# Fitting a minibinder to a bacterial phosphatase, swap by swap

A tyrosine, with its broad ring and polar tip, sits on a helix of D,D-heptose 1,7-bisphosphate phosphatase from Alphaproteobacteria. Our target is this enzyme, and the site around that tyrosine mixes helices with loops, and charged side chains with greasy ones.

The target's sequence: MKLALLDRDGVVVVNRPTNLKKPADIALLPGVAEGIARLNDAGVTVAICTNQPEVARGAMTTAELQIVHAALLARLKEDGAVVDRVFCCTSAAKCPRRKPAGGMLREALAHYGALAHRTPFVGDQLDDLRAAFHAGCRRVLVKTGLGTKALAAGIPDYLSPVAVYDDLAAAALDLLAGYSSGE

The starting design, a 63-residue minibinder: SEKELELFKEFMEVEVKHLLKRIEEARKQIGDPGKFERTKEKMVRNHRKAMKDLVEDFEEEQQ

Computed backbone of the complex, before any changes:
């Protein structure tokens, strides 16, 4: 495992009804910094892949989003966790990059030269699992954010296998154990 | 909109290309012709289910 991809909302930060619009709105979910730091210590590059349609909808500017993402990466770094890059789709419309399409994940894979089938995408929604499927990534669902709702609604069988964890810290620990055992 | 339709068509074409690539890799890795055919059938079936979900999402957005 050379690369791990994470959704932002409900995986790294608490989901906000009004979306994360300024640095003061940043609230890390419990154990996130620990989980990312474990991946870092194992030599795994961590990146975020996120849909942010609020830019296209005029609810925030590209500059505001950049400030939020810089502050998020700095806040994680203060806690010993490194996210290398945020890949973001700001489109409000269906397009090849926007989840549940796989294009943003493929972009991240190409950027790092990572193998899709060895790369988890950790999300909290069905559309995250669908994006992972289309990119050929491993499907990982956390129960934080909207993950419990997604699981209760039912996961389409074509997305199998799907690994399910309570949170990112549990996901990171198990994903690293699998690769250590000669995956 | 017509631009959104063109982007969606491009996405669908890309997904077909990725499916064909995965089938080709499976042909190289699976020596048993029967097992290969069953694997290919599963890949195609799963692709159709995934694309049906995407088409339904796109149609809902156009309403």
């Amino acid at each position: 495992m050379k690369l791990a991809l994470l959704d932002r909302d409900g995986v790294v930060v608490v989901n906000r009804p009004t979306n994360l619009k300024k640095p003061a709105d940043i609230a890390l979910l419990p154990g996130v910094a620990e989980g990312i730091a474990r991946l870092n210590d194992a030599g795994v590059t961590v990146a975020i892949c996120t849909n942010q349609p609020e830019v296209a909808r005029g609810a925030m500017t590209t500059a505001e989003l950049q400030i939020v993402h810089a502050a998020l990466l700095a806040r994680l770094k203060e806690d010993g966790a490194v996210v290398d890059r945020v890949f973001c789709c700001t489109s409000a419309a269906k397009c090849p990059r926007r989840k549940p399409a796989g294009g943003m994940l493929r972009e991240a894979l190409a950027h790092y030269g990572a193998l899709a089938h060895r790369t988890p995408f950790v999300g909290d929604q069905l559309d995250d699992l669908r994006a992972a499927f289309h990119a050929g990534c491993r499907r990982v669902l956390v129960k934080t954010g909207l993950g419990t709702k997604a699981l209760a609604a039912g996961i389409p069988d074509y997305l199998s296998p799907v690994a399910v964890y309570d949170d990112l810290a549990a996901a990171a620990l198990d994903l690293l154990a699998g690769y250590s055992s000669g995956e | 909109s017509e631009k959104e339709l063109e982007l969606f068509k491009e996405f669908m074409e890309v997904e077909v290309k990725h499916l064909l690539k995965r089938i080709e890799e499976a042909r190289k890795q699976i020596g048993d012709p029967g097992k290969f055919e069953r694997t290919k059938e599963k890949m195609v079936r799963n692709h159709r289910k995934a694309m049906k979900d995407l088409v339904e999402d796109f149609e809902e957005e156009q309403q």

Every structure and outcome here is a computer's prediction, with nothing measured at the bench. All swaps are in the binder, and each mutant is built from and compared with the incumbent, the best design so far.

## 1. V16T

Val16 lies on the binder's first helix, and its contacts are unknown because the starting design cannot be placed reliably on the target. If it acquires V16T, which way does predicted binding move?

Upward, most likely, and the mutant becomes the incumbent. Threonine trades one of valine's methyl groups for a hydroxyl, but Thr16 makes no lasting contact with the target, so the contacts don't explain the gain.

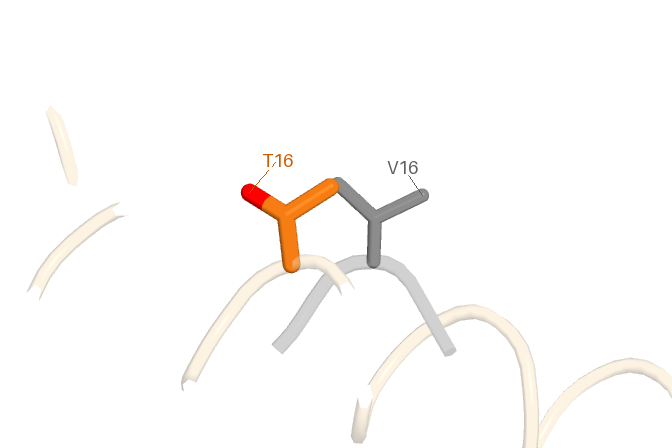
V16T, with the old side chain gray and the new one orange; target residues, blue in these close-ups, are too distant to appear here. Here and below, any dashes link polar atoms that lie close in one sampled model; a bond that most other predictions lack is treated as absent in the text.

## 2. R22K

The binder's Arg22, on the first helix, just grazes the target's Phe133 and His134. Does R22K make the binder less sticky?

Yes, it is predicted to be less sticky, so arginine stays. The mutant has no dependable pose. Lysine preserves the charge, which suggests that arginine's longer reach or richer hydrogen bonding is what matters.

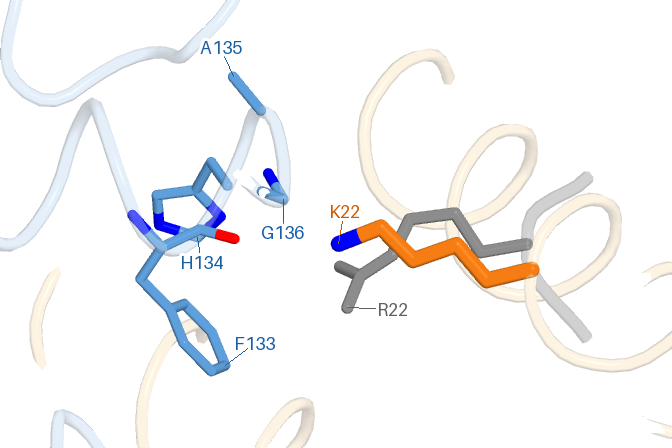
R22K beside the target's Phe133, His134, Ala135 and Gly136.

## 3. E15Q

Glu15, also on the binder's first helix, forms a salt bridge with the target's Arg106, hydrogen-bonds to the backbone of Gly102 and rests against His134. Does the E15Q mutant bind more tightly or more loosely?

Far more loosely, the prediction says, and it no longer settles into a clear position. Glutamine has nearly glutamate's shape but cannot form a salt bridge, so the missing negative charge is the likely cause.

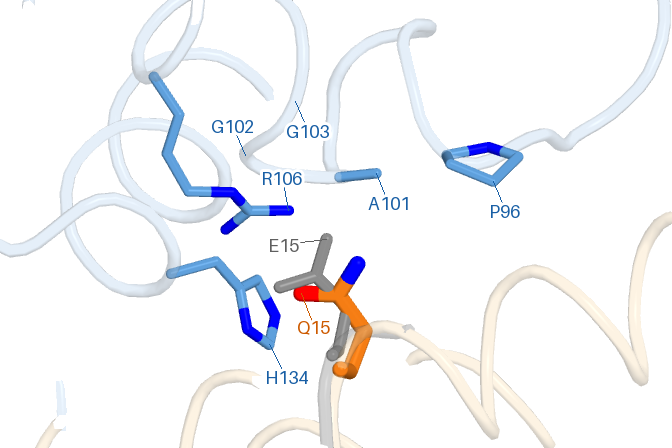
E15Q overlaid on the incumbent's pose, near the target's Gly102, Arg106 and His134.

## 4. H18F

One turn along, the binder's His18 lies against the target's Arg106 and hydrogen-bonds to it. Is the H18F mutant a weaker or stronger partner?

Apparently neither: predicted binding is about the same, and the incumbent stays. Phe18 gives up the hydrogen bond but still leans on Arg106. Aromatic rings pack well against arginine, and that may be enough here.

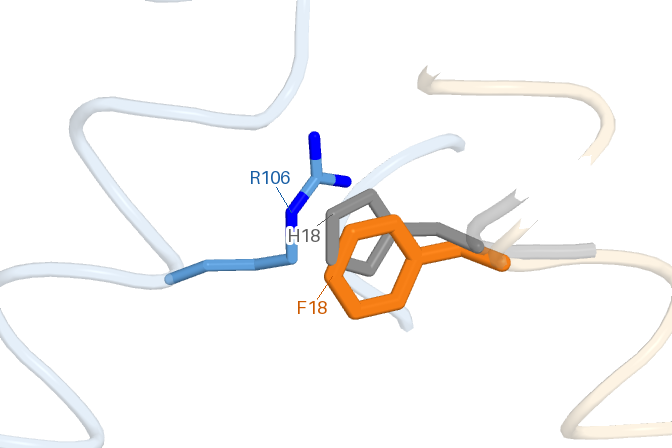
H18F next to the target's Arg106.

## 5. D53E

On the binder's second helix, Asp53 nestles against the target's Tyr158 and shares a hydrogen bond with it. Suppose the incumbent takes on D53E: where does predicted binding go?

Probably nowhere, and the swap is not kept. Glu53 preserves both interactions with Tyr158 and adds a salt bridge to the target's Arg130. The longer, floppier side chain may cost about as much to hold still as the bridge returns.

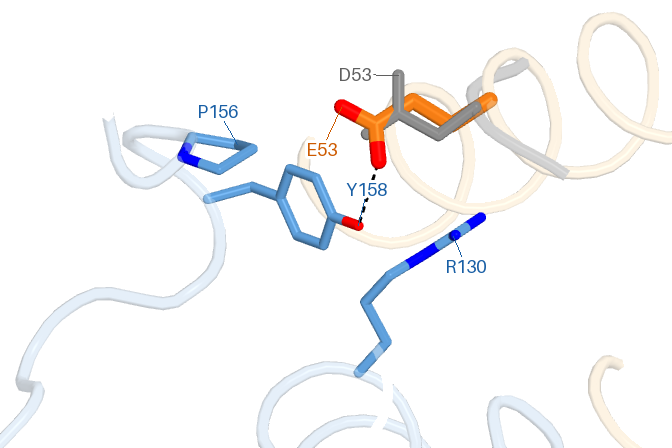
D53E with the target's Arg130, Pro156 and Tyr158.

## 6. E15R

Back on the first helix, the binder's Glu15 engages the target's Gly102, Arg106 and His134. With E15R, does the binder lose stickiness?

Yes, a great deal in the prediction, and no trustworthy pose remains. The swap removes the salt bridge and would bring a bulky positive group up to Arg106, probably adding repulsion to the loss.

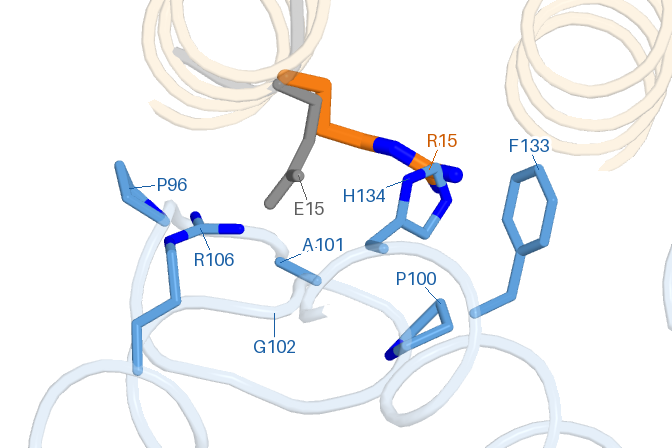
E15R superimposed on the incumbent's pose, with target residues including Gly102, Arg106 and His134.

## 7. E15T

E15T puts a short, polar side chain where the binder's Glu15 meets the target's Arg106, His134 and Gly102 backbone. Is the grip tighter or looser?

The modelled grip is much looser, again without a reliable placement. Threonine is uncharged and probably too short to reach glutamate's partners. Glutamine, arginine and threonine all lack a negative charge, which points to that as the common problem.

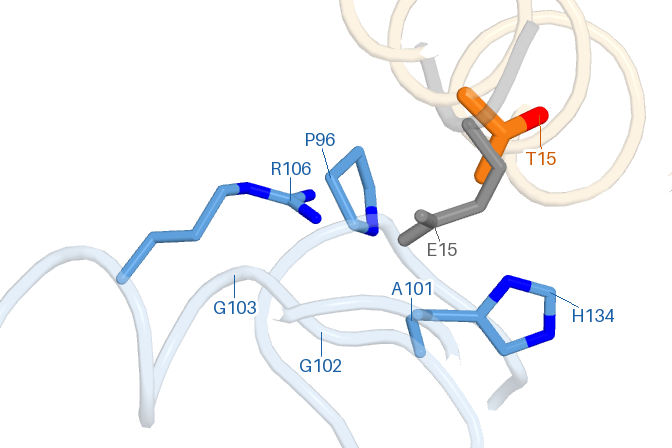
E15T laid onto the incumbent's pose, near the target's Gly102, Arg106 and His134.

## 8. V14A

Next door, the binder's Val14 sits against Pro96 in a target loop. Does V14A make a weaker or a stronger partner?

A far weaker one, by prediction, and its position on the target becomes uncertain. Proline's ring offers a nonpolar surface for valine's branches to cover, and alanine's lone methyl probably leaves a gap.

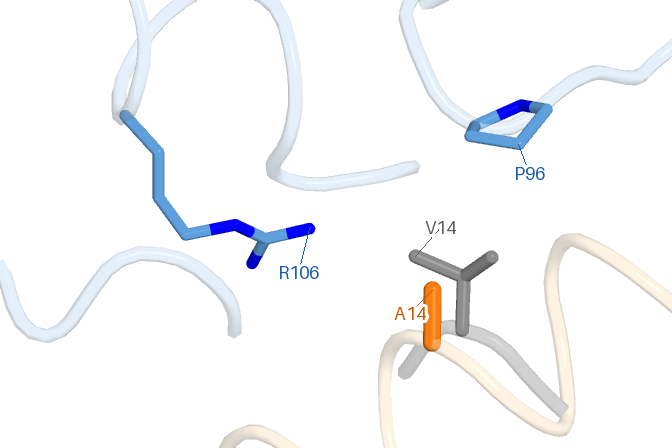
V14A with the target's Pro96 and Arg106.

## 9. A50K

Ala50, on the binder's second helix, tucks against the target's Phe133 and Tyr158. If the incumbent picks up A50K, which way does predicted binding head?

Steeply downward, most likely, leaving no convincing pose. A long side chain probably has little room between these rings, and lysine would also carry a positive charge toward the target's Arg130.

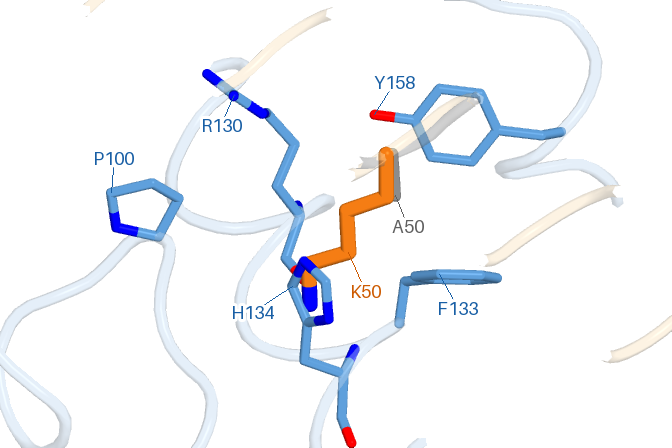
A50K placed on the incumbent's pose, near the target's Arg130, Phe133 and Tyr158.

## 10. A50F

A50F offers an aromatic ring where the binder's Ala50 touches the target's Phe133 and Tyr158. Is this mutant less sticky?

Yes, it is expected to be far less sticky, and it cannot be placed with any certainty. Phenylalanine suits these neighbours chemically, yet it fares as poorly as lysine. Size is the likeliest shared cause: alanine may simply let the helix lie close.

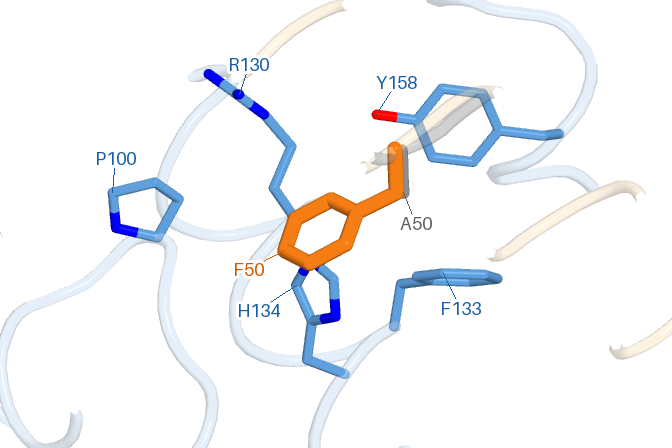
A50F overlaid on the incumbent's pose, near the target's Phe133, His134 and Tyr158.

## 11. K21L and K49A

The binder's Lys21, on the first helix, has no regular partner on the target. Its Lys49, on the second, pairs with the target's Asp157 and lies along Tyr158. With K21L and K49A together, is binding tighter or looser?

Tighter, according to the prediction, and both swaps pass into the new incumbent. Leu21 still makes no consistent contact, while Ala49 loses the salt bridge but keeps touching Tyr158. Elsewhere, new salt bridges link the binder's Asp53 to the target's Arg130, and the binder's Asp57 to the target's Lys94.

Shedding positive charge may suit a site rich in arginine and lysine, and both new residues favor helices. Since the swaps arrive together, neither can claim the credit.

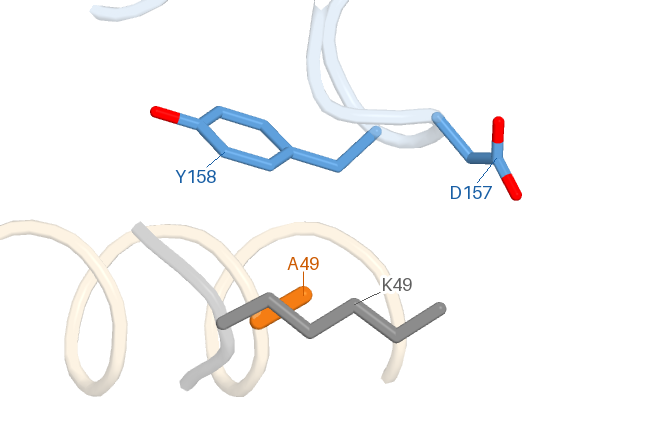
K49A beside the target's Asp157 and Tyr158.

## 12. F8L

Early in the binder's first helix, Phe8 presses against the target's Lys94. Is the F8L mutant the weaker or the stronger partner?

Much the weaker, the computation suggests. Leu8 only brushes Lys94. The binder's Asp57 and Phe58 also lose their hold on that lysine, and its Leu54 leaves the target's Pro100. The large, flat ring may steady Lys94 and help seat the second helix too.

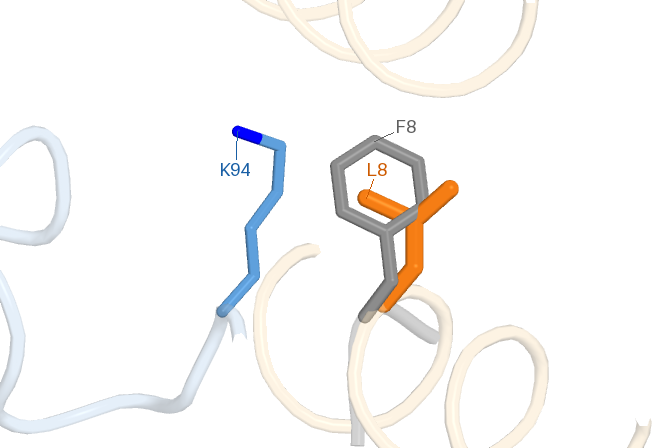
F8L next to the target's Lys94.

## 13. D53I

The binder's Asp53 now has a salt bridge to the target's Arg130, alongside its hydrogen bond and packing with Tyr158. Given D53I, which way does predicted binding shift?

Sharply downward, most likely, with no clear pose. Isoleucine can offer neither polar interaction. Since glutamate is tolerated here, an acidic tip seems to matter more than exact length.

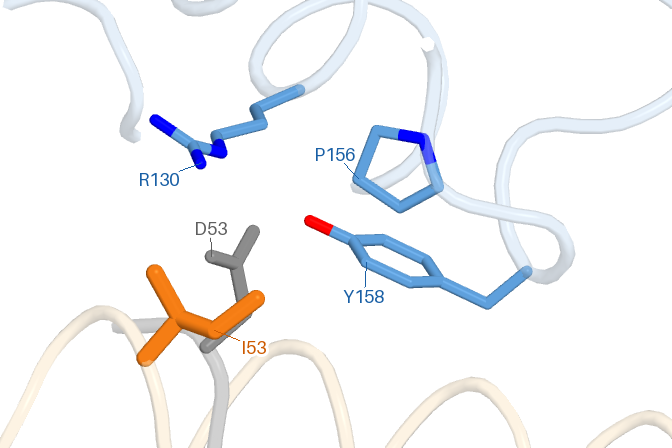
D53I with the target's Arg130, Pro156 and Tyr158.

## 14. F11W

Phe11, on the binder's first helix, fits against the target loop at Cys95, Pro96, Pro100 and Ala101. Does F11W leave the binder less sticky?

Yes, predicted stickiness falls, and the swap is dropped. Trp11 keeps Pro100 and Ala101 and reaches the target's Lys94, but loses Cys95 and Pro96. The binder's Asp57 and Phe58 part from Lys94 as well. The larger, rigid ring system probably sits awkwardly in this loop.

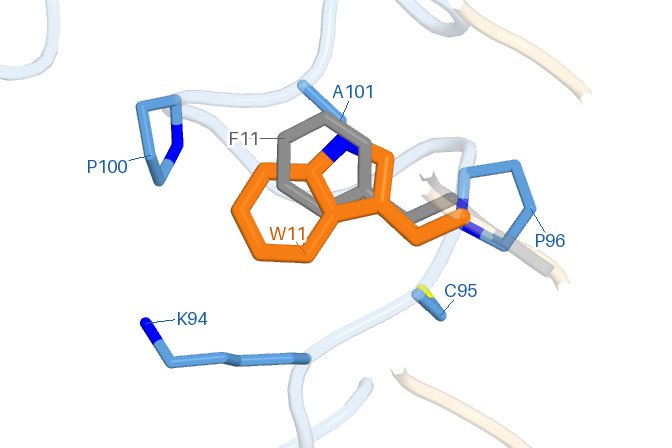
F11W among the target's Lys94, Cys95, Pro96, Pro100 and Ala101.

## 15. F11M

F11M puts an unbranched side chain where the binder's Phe11 meets the target's Cys95, Pro96, Pro100 and Ala101. Does this mutant hold on more tightly or more loosely?

Far more tightly, in the prediction, and it takes over as incumbent. Met11 retains Cys95, Pro96 and Ala101, and trades Pro100 for Lys94. Flexible methionine may follow the loop's contours better than either aromatic residue. The gain comes even though the binder's Asp53 and Asp57 lose their salt bridges to the target's Arg130 and Lys94, respectively.

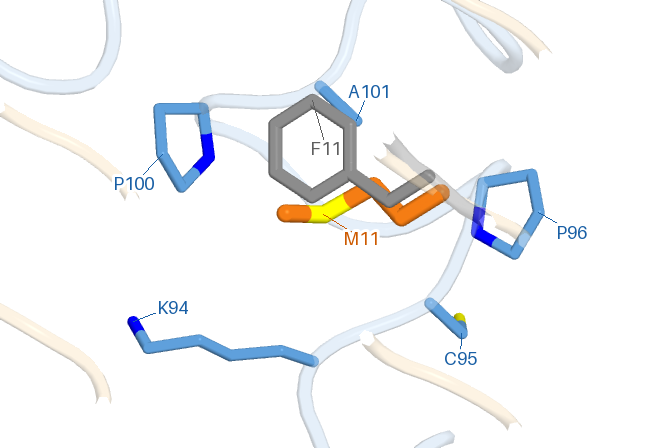
F11M among the target's Lys94, Cys95, Pro96, Pro100 and Ala101.

## 16. H18F

In this incumbent, the binder's His18 still lies against the target's Arg106 and hydrogen-bonds to it. Does H18F make a weaker or stronger partner in this setting?

Apparently neither, as predicted binding stays about level and histidine remains. Phe18 again keeps the packing without the hydrogen bond, suggesting that either ring will serve.

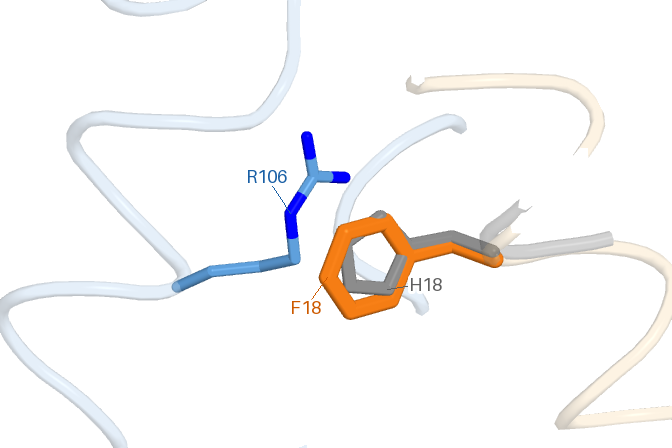
H18F alongside the target's Arg106.

## What this target wants

The best design carries V16T, K21L, K49A and F11M. It is predicted to bind far better than the starting design, with a well-defined interface.

Its sequence: SEKELELFKEMMEVETKHLLLRIEEARKQIGDPGKFERTKEKMVRNHRAAMKDLVEDFEEEQQ

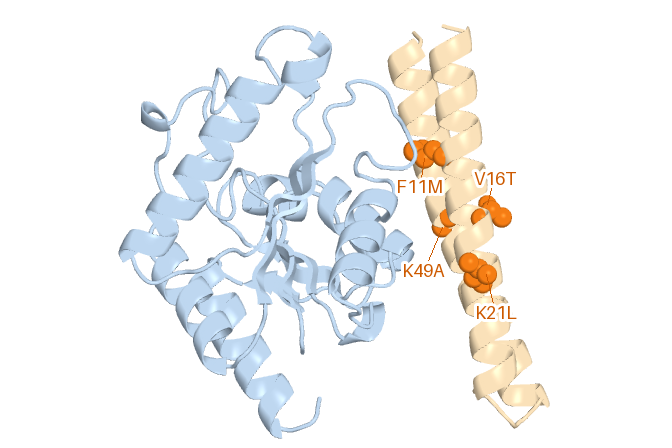
The whole final complex, with the target pale blue, the binder pale orange and the side chains that differ from the start as orange spheres.

On the binder's first helix, the predictions favor nonpolar side chains fitted to the target's loop: phenylalanine at 8 against Lys94, flexible methionine at 11, and valine at 14 against Pro96. They favor glutamate at 15 to pair with the target's Arg106, and accept histidine or phenylalanine at 18 beside it. At 22 they prefer arginine, which in the final design hydrogen-bonds to the backbone of the target's His134.

On the second helix, they favor a small residue at 50 against the target's Phe133 and Tyr158, and an acidic one at 53 to hydrogen-bond with Tyr158. The binder's Leu54 on the target's Pro100, Asp57 with Arg130, and Phe58 and Glu61 at Lys94 extend the modelled interface, though no swap tests them. Thr16, Leu21 and Ala49 come with predicted gains whose causes remain uncertain.

The predictions argue against shrinking binder positions 8 or 14, crowding 50, putting tryptophan at 11 or lysine at 22, and removing the negative charge at 15 or 53. Adding a salt bridge does not by itself improve predicted binding, and a well-fitted nonpolar side chain can apparently outweigh losing one.